# Designing an antibody Fv against XAC2610-related protein

The target, XAC2610-related protein from Flavobacterium (residues unprefixed): MKIAILYILILFSANCFSQKNIEFYQKDQTKIKINLPKDSEKLEVQTSKNNKPQIILNIEISGSITGKESNIKIEDYNFDGYKDFSVYHTDDGMGVYRVYQIFIYNPANGLFKEAKIPSDSSPQCSEFCDVAINKKDKTFESTCRGAARWHTDRWKFNKNNKLTLLKSKSE

The starting Fv (heavy chain H: and light chain L:, each numbered sequentially): VH: QVQLKESGPGLVAPSQSLSITCTVSGFSVSRVGINWVRQPPEKGLEWLGMINGEGDTAYNSALKSRLSITKDNSKSQVFLKMNSLQTDDTARYYCAMIIERKGFEYWGQGTLVTVSA VL: NIMMTQSPSSLAVSAGEKVTMSCKSSQSLLLKGIGINLLAWYQQKPGQSPKLLIYWASNRYSGVPDRFTGSGSGTDFTLTINSVQTEDLAVYYCHQLYGKYTFGGGTKLEIK

All structures and binding outcomes here come from a predictive model, and none has been measured.

## CDR-H2 and its fellow loops

What happens when CDR-H2 takes two mutations, H:glutamate 54 to alanine and H:aspartate 56 to isoleucine?

Prediction: The mutant is a far poorer predicted binder than the start. Originally, H:Glu54 forms a salt bridge with the target's Arg98, and H:Asp56 another with its Lys68. Neither replacement carries a charge, which may explain the loss, although the mutant cannot be placed reliably on the target.

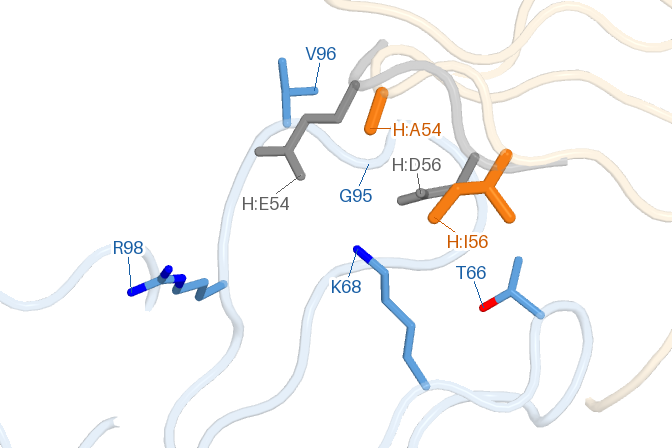
H:glutamate 54 to alanine and H:aspartate 56 to isoleucine, with old side chains gray, new ones orange and target residues, including Lys68 and Arg98, blue. Throughout, dashed lines are the polar contacts of just the one model drawn; the text counts only contacts that most of the models share.

Returning to the start, how does H:isoleucine 99 to glycine fare with L:isoleucine 34 to arginine?

Prediction: This pair is expected to help, and it becomes the best design so far. In CDR-H3, glycine gives up a backbone hydrogen bond to Met94 and packing against Met94 and Ala147. In CDR-L1, arginine keeps the contact with Glu127, adding a salt bridge to it and a hydrogen bond to the Ser126 backbone. H:Arg101 also trades Asp92 for Glu60 and Glu127. Better charge pairing plausibly contributes, but neither mutation is tested alone.

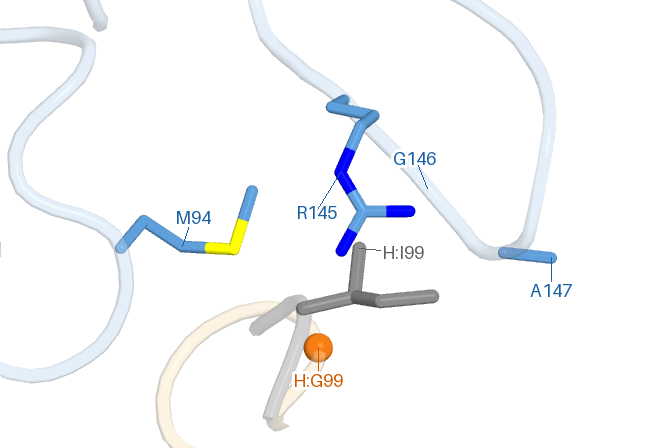
H:isoleucine 99 to glycine, beside the target's Met94, Arg145 and Ala147.

With those mutations kept, what follows from H:glutamate 54 to threonine and L:glycine 33 to tryptophan?

Prediction: The mutant is predicted to bind much worse. Threonine loses the salt bridge to Arg98. Tryptophan lies against Glu60, Ile61 and Gln101, replacing glycine's backbone hydrogen bond to Lys116, while H:Arg101 loses its bridge to Glu127. The added packing apparently cannot repay two lost charge pairs.

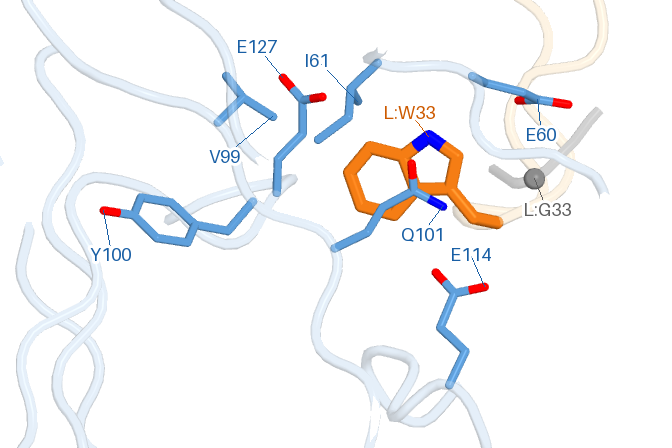
L:glycine 33 to tryptophan, among the target's Glu60, Ile61 and Gln101.

What about H:valine 32 to tyrosine in CDR-H1, with H:methionine 50 to lysine in CDR-H2?

Prediction: These are expected to hurt greatly. Tyrosine rests on Met94 and Arg145, whereas valine only grazes Met94. Lysine keeps methionine's contact with Ile65 and hydrogen bonds to the Asp92 backbone, but H:Gly53 loses its backbone bond to Met94. Placing a charge against hydrophobic Ile65 may be costly.

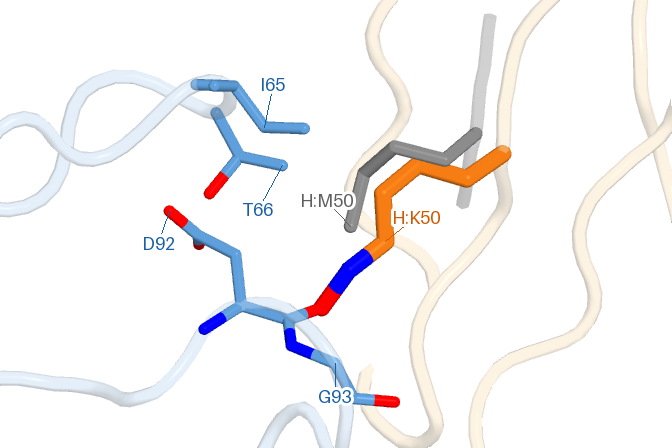
H:methionine 50 to lysine, near the target's Ile65, Asp92 and Gly93.

How does H:methionine 50 to histidine do alongside H:aspartate 56 to threonine?

Prediction: The result is a much poorer predicted binder. No reliable arrangement emerges, so only the old contacts offer clues: methionine sits against Ile65 and Gly93, and aspartate pairs with Lys68. Both polar replacements for H:Met50 appear in large setbacks, suggesting a preference for a nonpolar side chain.

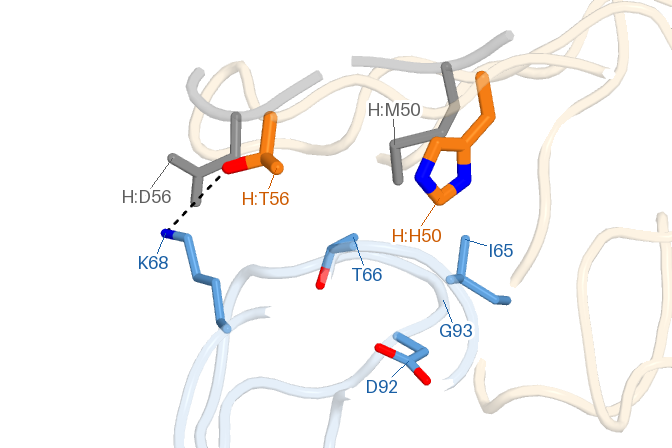
H:methionine 50 to histidine and H:aspartate 56 to threonine, with the target's Ile65, Thr66 and Lys68.

## Around the target's Met94, Arg145 and Ile65

In the two CDR3 loops, what comes of H:glycine 99 to asparagine and L:tyrosine 101 to threonine?

Prediction: This mutant is predicted to bind worse than the best design so far. Asparagine gains a hydrogen bond to the Ala147 backbone, but threonine makes no lasting contact where tyrosine leans on Ile65. Losing that aromatic cover may outweigh the new bond.

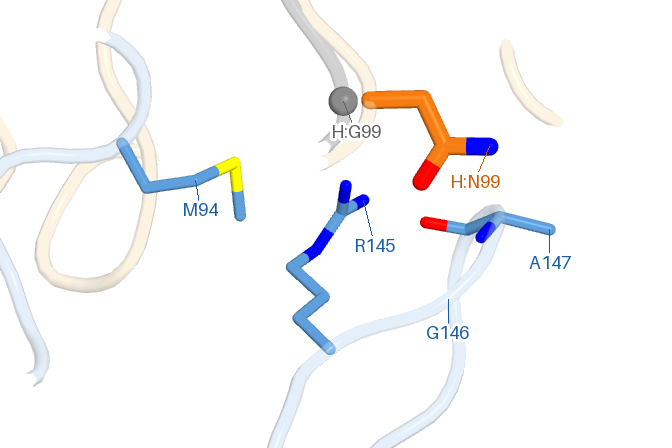
H:glycine 99 to asparagine, beside the target's Met94, Arg145 and Ala147.

Where do H:phenylalanine 27 to tyrosine and H:glutamate 100 to proline leave the design?

Prediction: Expected binding is essentially unchanged, and the pair is not kept. Either ring in CDR-H1 rests against Arg145 and Ala148. In CDR-H3, proline settles on Met94 where glutamate makes only glancing contacts, while H:Arg101 loses both salt bridges. Gains and losses may cancel.

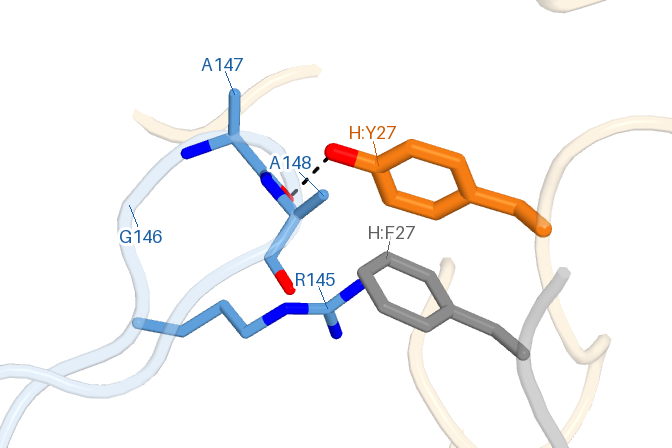
H:phenylalanine 27 to tyrosine, with the target's Arg145 through Ala148.

What if H:glycine 53 to glutamine accompanies L:lysine 32 to histidine?

Prediction: Together they are expected to hurt. Glutamine meets Gly95 and Val96 but lacks glycine's backbone hydrogen bond to Met94. In CDR-L1, histidine contacts Glu41 where lysine contacts Asn58. H:Glu54 and H:Asp56 also lose packing, so the larger residue may unsettle CDR-H2.

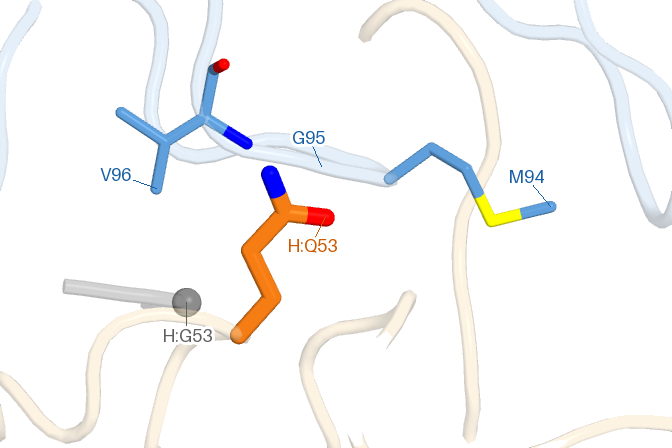
H:glycine 53 to glutamine, next to the target's Met94, Gly95 and Val96.

Does H:serine 30 to tryptophan, paired with L:lysine 100 to leucine, help or hurt?

Prediction: It makes a poorer predicted binder. Tryptophan in CDR-H1 merely brushes Val96, as serine does. Leucine in CDR-L3 sits more firmly against Ile65 than lysine, while H:Asp56 loses packing with Lys68. These contacts do not clearly explain the decline.

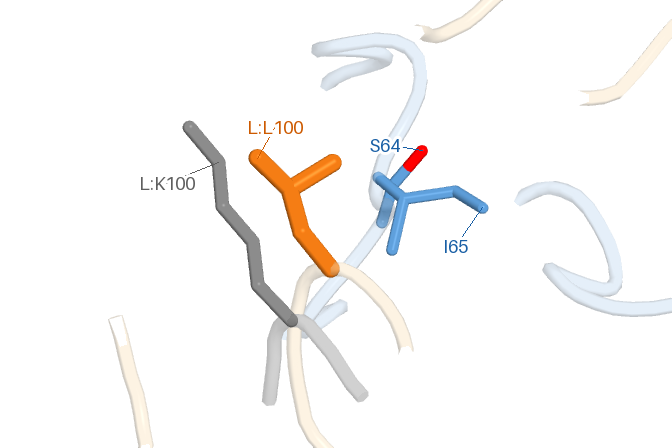
L:lysine 100 to leucine, by the target's Ser64 and Ile65.

Staying in CDR-L3, what do L:glycine 99 to tyrosine and L:lysine 100 to valine bring?

Prediction: Binding is predicted to be worse. Tyrosine turns a faint contact with Ser64 into packing, and valine, like lysine, hardly reaches Ile65. H:Asp56 again loses packing against Lys68, but the cause of the drop remains unclear.

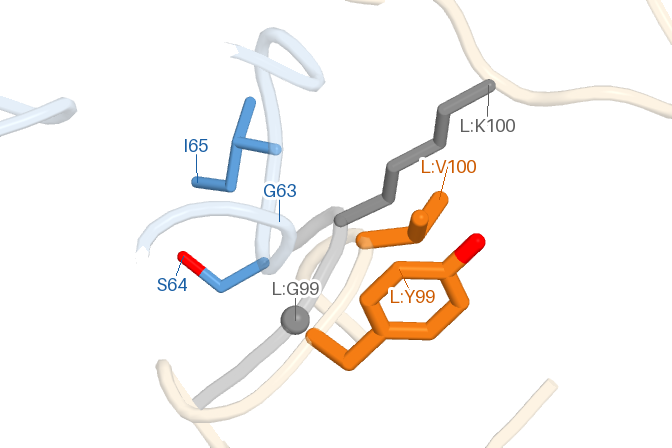
L:glycine 99 to tyrosine and L:lysine 100 to valine, along the target's Gly63, Ser64 and Ile65.

## The CDR1 and CDR3 loops

How does the design respond to H:glycine 33 to aspartate and H:glycine 99 to tyrosine?

Prediction: It is predicted to bind far worse. Both glycines lie lightly against Met94. Aspartate in CDR-H1 now hydrogen bonds to the Gly95 backbone and tyrosine meets Gly146, but the bond from H:Gly53 to Met94 and the bridge from H:Arg101 to Glu127 disappear. There may be little room for side chains around Met94.

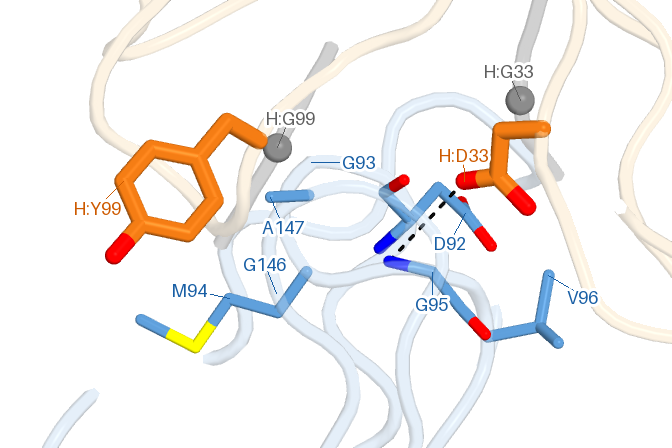
H:glycine 33 to aspartate and H:glycine 99 to tyrosine, around the target's Met94, Gly95 and Gly146.

And the opposite charge, H:glycine 33 to lysine, together with H:serine 30 to isoleucine?

Prediction: This pair, too, is expected to hurt badly. Isoleucine loses serine's faint contact with Val96. Lysine presses against Met94 and Val96 but brings its positive charge near Arg145. Repulsion may contribute, though bulk would better account for both mutants at H:Gly33.

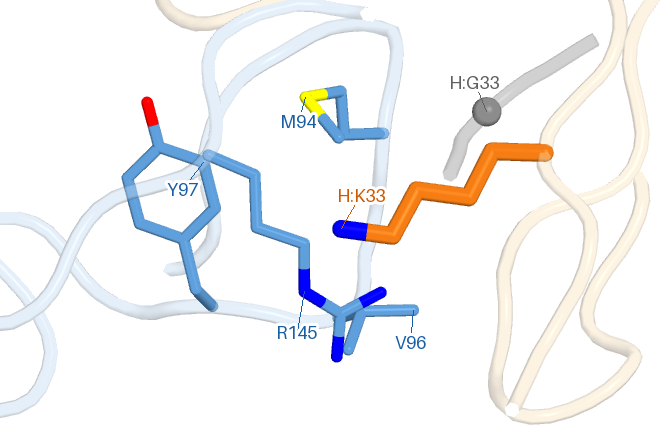
H:glycine 33 to lysine, with the old binder overlaid on the new pose near the target's Met94, Val96 and Arg145.

What is the effect of H:valine 29 to serine with L:glycine 33 to arginine?

Prediction: The mutant is a better predicted binder and becomes the best design so far. Arginine replaces a backbone hydrogen bond to Lys116 with salt bridges to Glu60 and Glu127, and lies against Gln101. Elsewhere, H:Asn52 gains a hydrogen bond to Asp92, and H:Arg101 releases Glu60. Tryptophan reaches the same acidic patch in an earlier mutant, so charge seems more useful here than size. Neither valine nor serine holds a target contact, but an indirect contribution is possible.

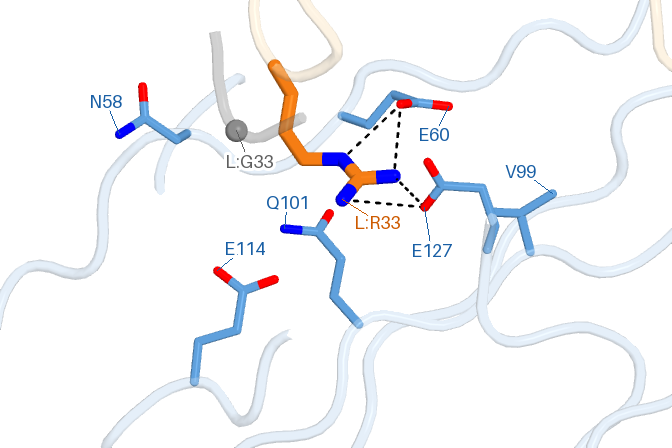
L:glycine 33 to arginine, among the target's Glu60, Gln101 and Glu127.

From this new base, what follows H:arginine 101 to tyrosine and L:arginine 33 to histidine?

Prediction: The mutant is predicted to bind worse. Tyrosine loses H:Arg101's contact with Asp91. Histidine keeps the packing of L:Arg33 and hydrogen bonds to Gln101 and Glu114, but forfeits both salt bridges. A mostly neutral ring probably suits this acidic surface less well.

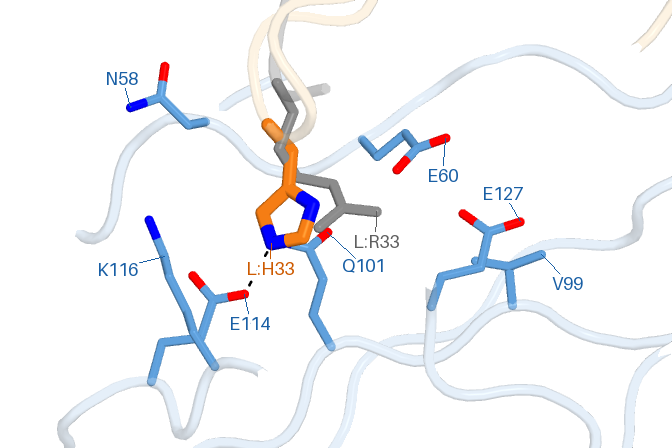
L:arginine 33 to histidine, with the target's Glu60, Gln101, Glu114 and Glu127.

How do H:arginine 31 to phenylalanine and H:glycine 99 to arginine compare with the best design so far?

Prediction: They yield a poorer predicted binder. Phenylalanine in CDR-H1 keeps the contact with Trp150 and adds Val96 and Arg145, while the new arginine, like glycine, only skims Met94 and Ala147. The binder shifts, breaking the bond from H:Asn52 to Asp92 and parting H:Phe27 from Ala148. That movement may cost more than the ring gains.

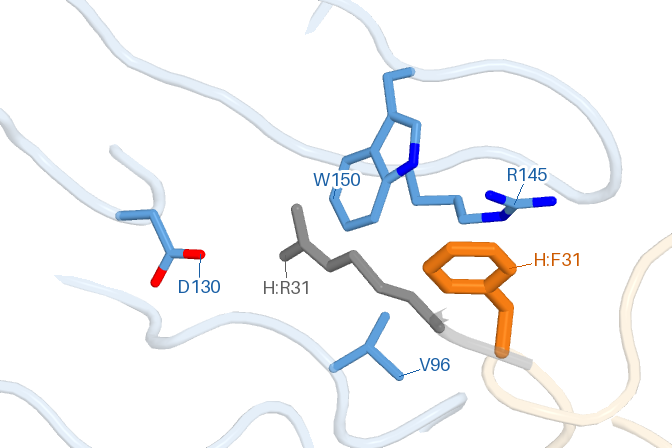
H:arginine 31 to phenylalanine, near the target's Val96, Arg145 and Trp150.

What do H:serine 28 to alanine and L:glycine 99 to arginine do?

Prediction: They are expected to hurt. Alanine drops a slight contact with Trp150. Arginine forms a salt bridge with Asp39 where glycine only grazes Ile65, but H:Trp47 and L:Lys100 both lose their packing against Ile65. An extra charge pair may not make up for uncovering that hydrophobic residue.

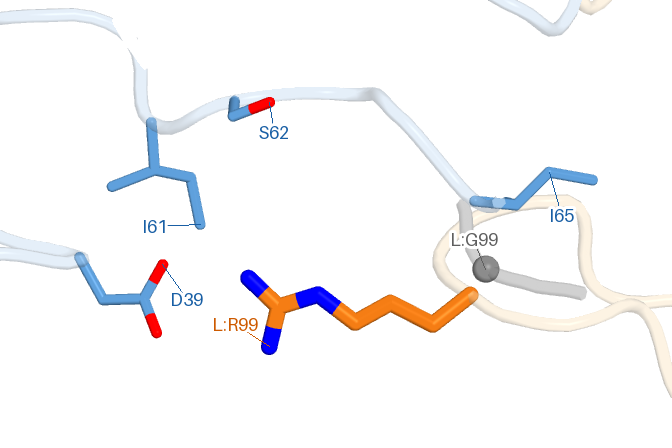
L:glycine 99 to arginine, with the target's Asp39, Ser62 and Ile65.

## The whole interface

The best design overall carries H:valine 29 to serine, H:isoleucine 99 to glycine, L:glycine 33 to arginine and L:isoleucine 34 to arginine. It is predicted to bind far better than the start, with moderate confidence in the modelled interface.

Its sequence: VH: QVQLKESGPGLVAPSQSLSITCTVSGFSSSRVGINWVRQPPEKGLEWLGMINGEGDTAYNSALKSRLSITKDNSKSQVFLKMNSLQTDDTARYYCAMIGERKGFEYWGQGTLVTVSA VL: NIMMTQSPSSLAVSAGEKVTMSCKSSQSLLLKRRGINLLAWYQQKPGQSPKLLIYWASNRYSGVPDRFTGSGSGTDFTLTINSVQTEDLAVYYCHQLYGKYTFGGGTKLEIK

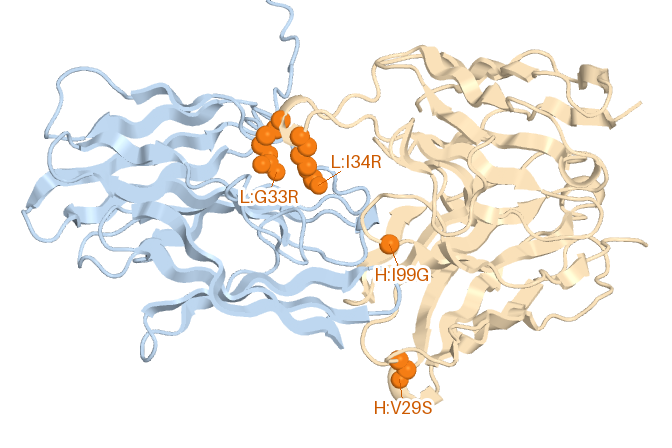
The final complex, with the target pale blue, the binder pale orange and side chains that differ from the start as orange spheres.

Because every mutant changes two positions, individual preferences are inferences. The predictions favor arginines at L:33 and L:34, facing the target's Glu60 and Glu127, and acidic side chains at H:54 and H:56, facing Arg98 and Lys68. They also favor nonpolar or aromatic packing around Ile65 from H:Trp47, H:Met50 and L:Tyr101, and appear to accept either phenylalanine or tyrosine at H:27.

Near Met94, the predictions favor glycine at H:33, H:53 and H:99. They argue against crowding that region, enlarging L:Gly99, putting a polar residue at H:50, or giving up the CDR-H2 and CDR-L1 salt bridges for extra packing or hydrogen bonds.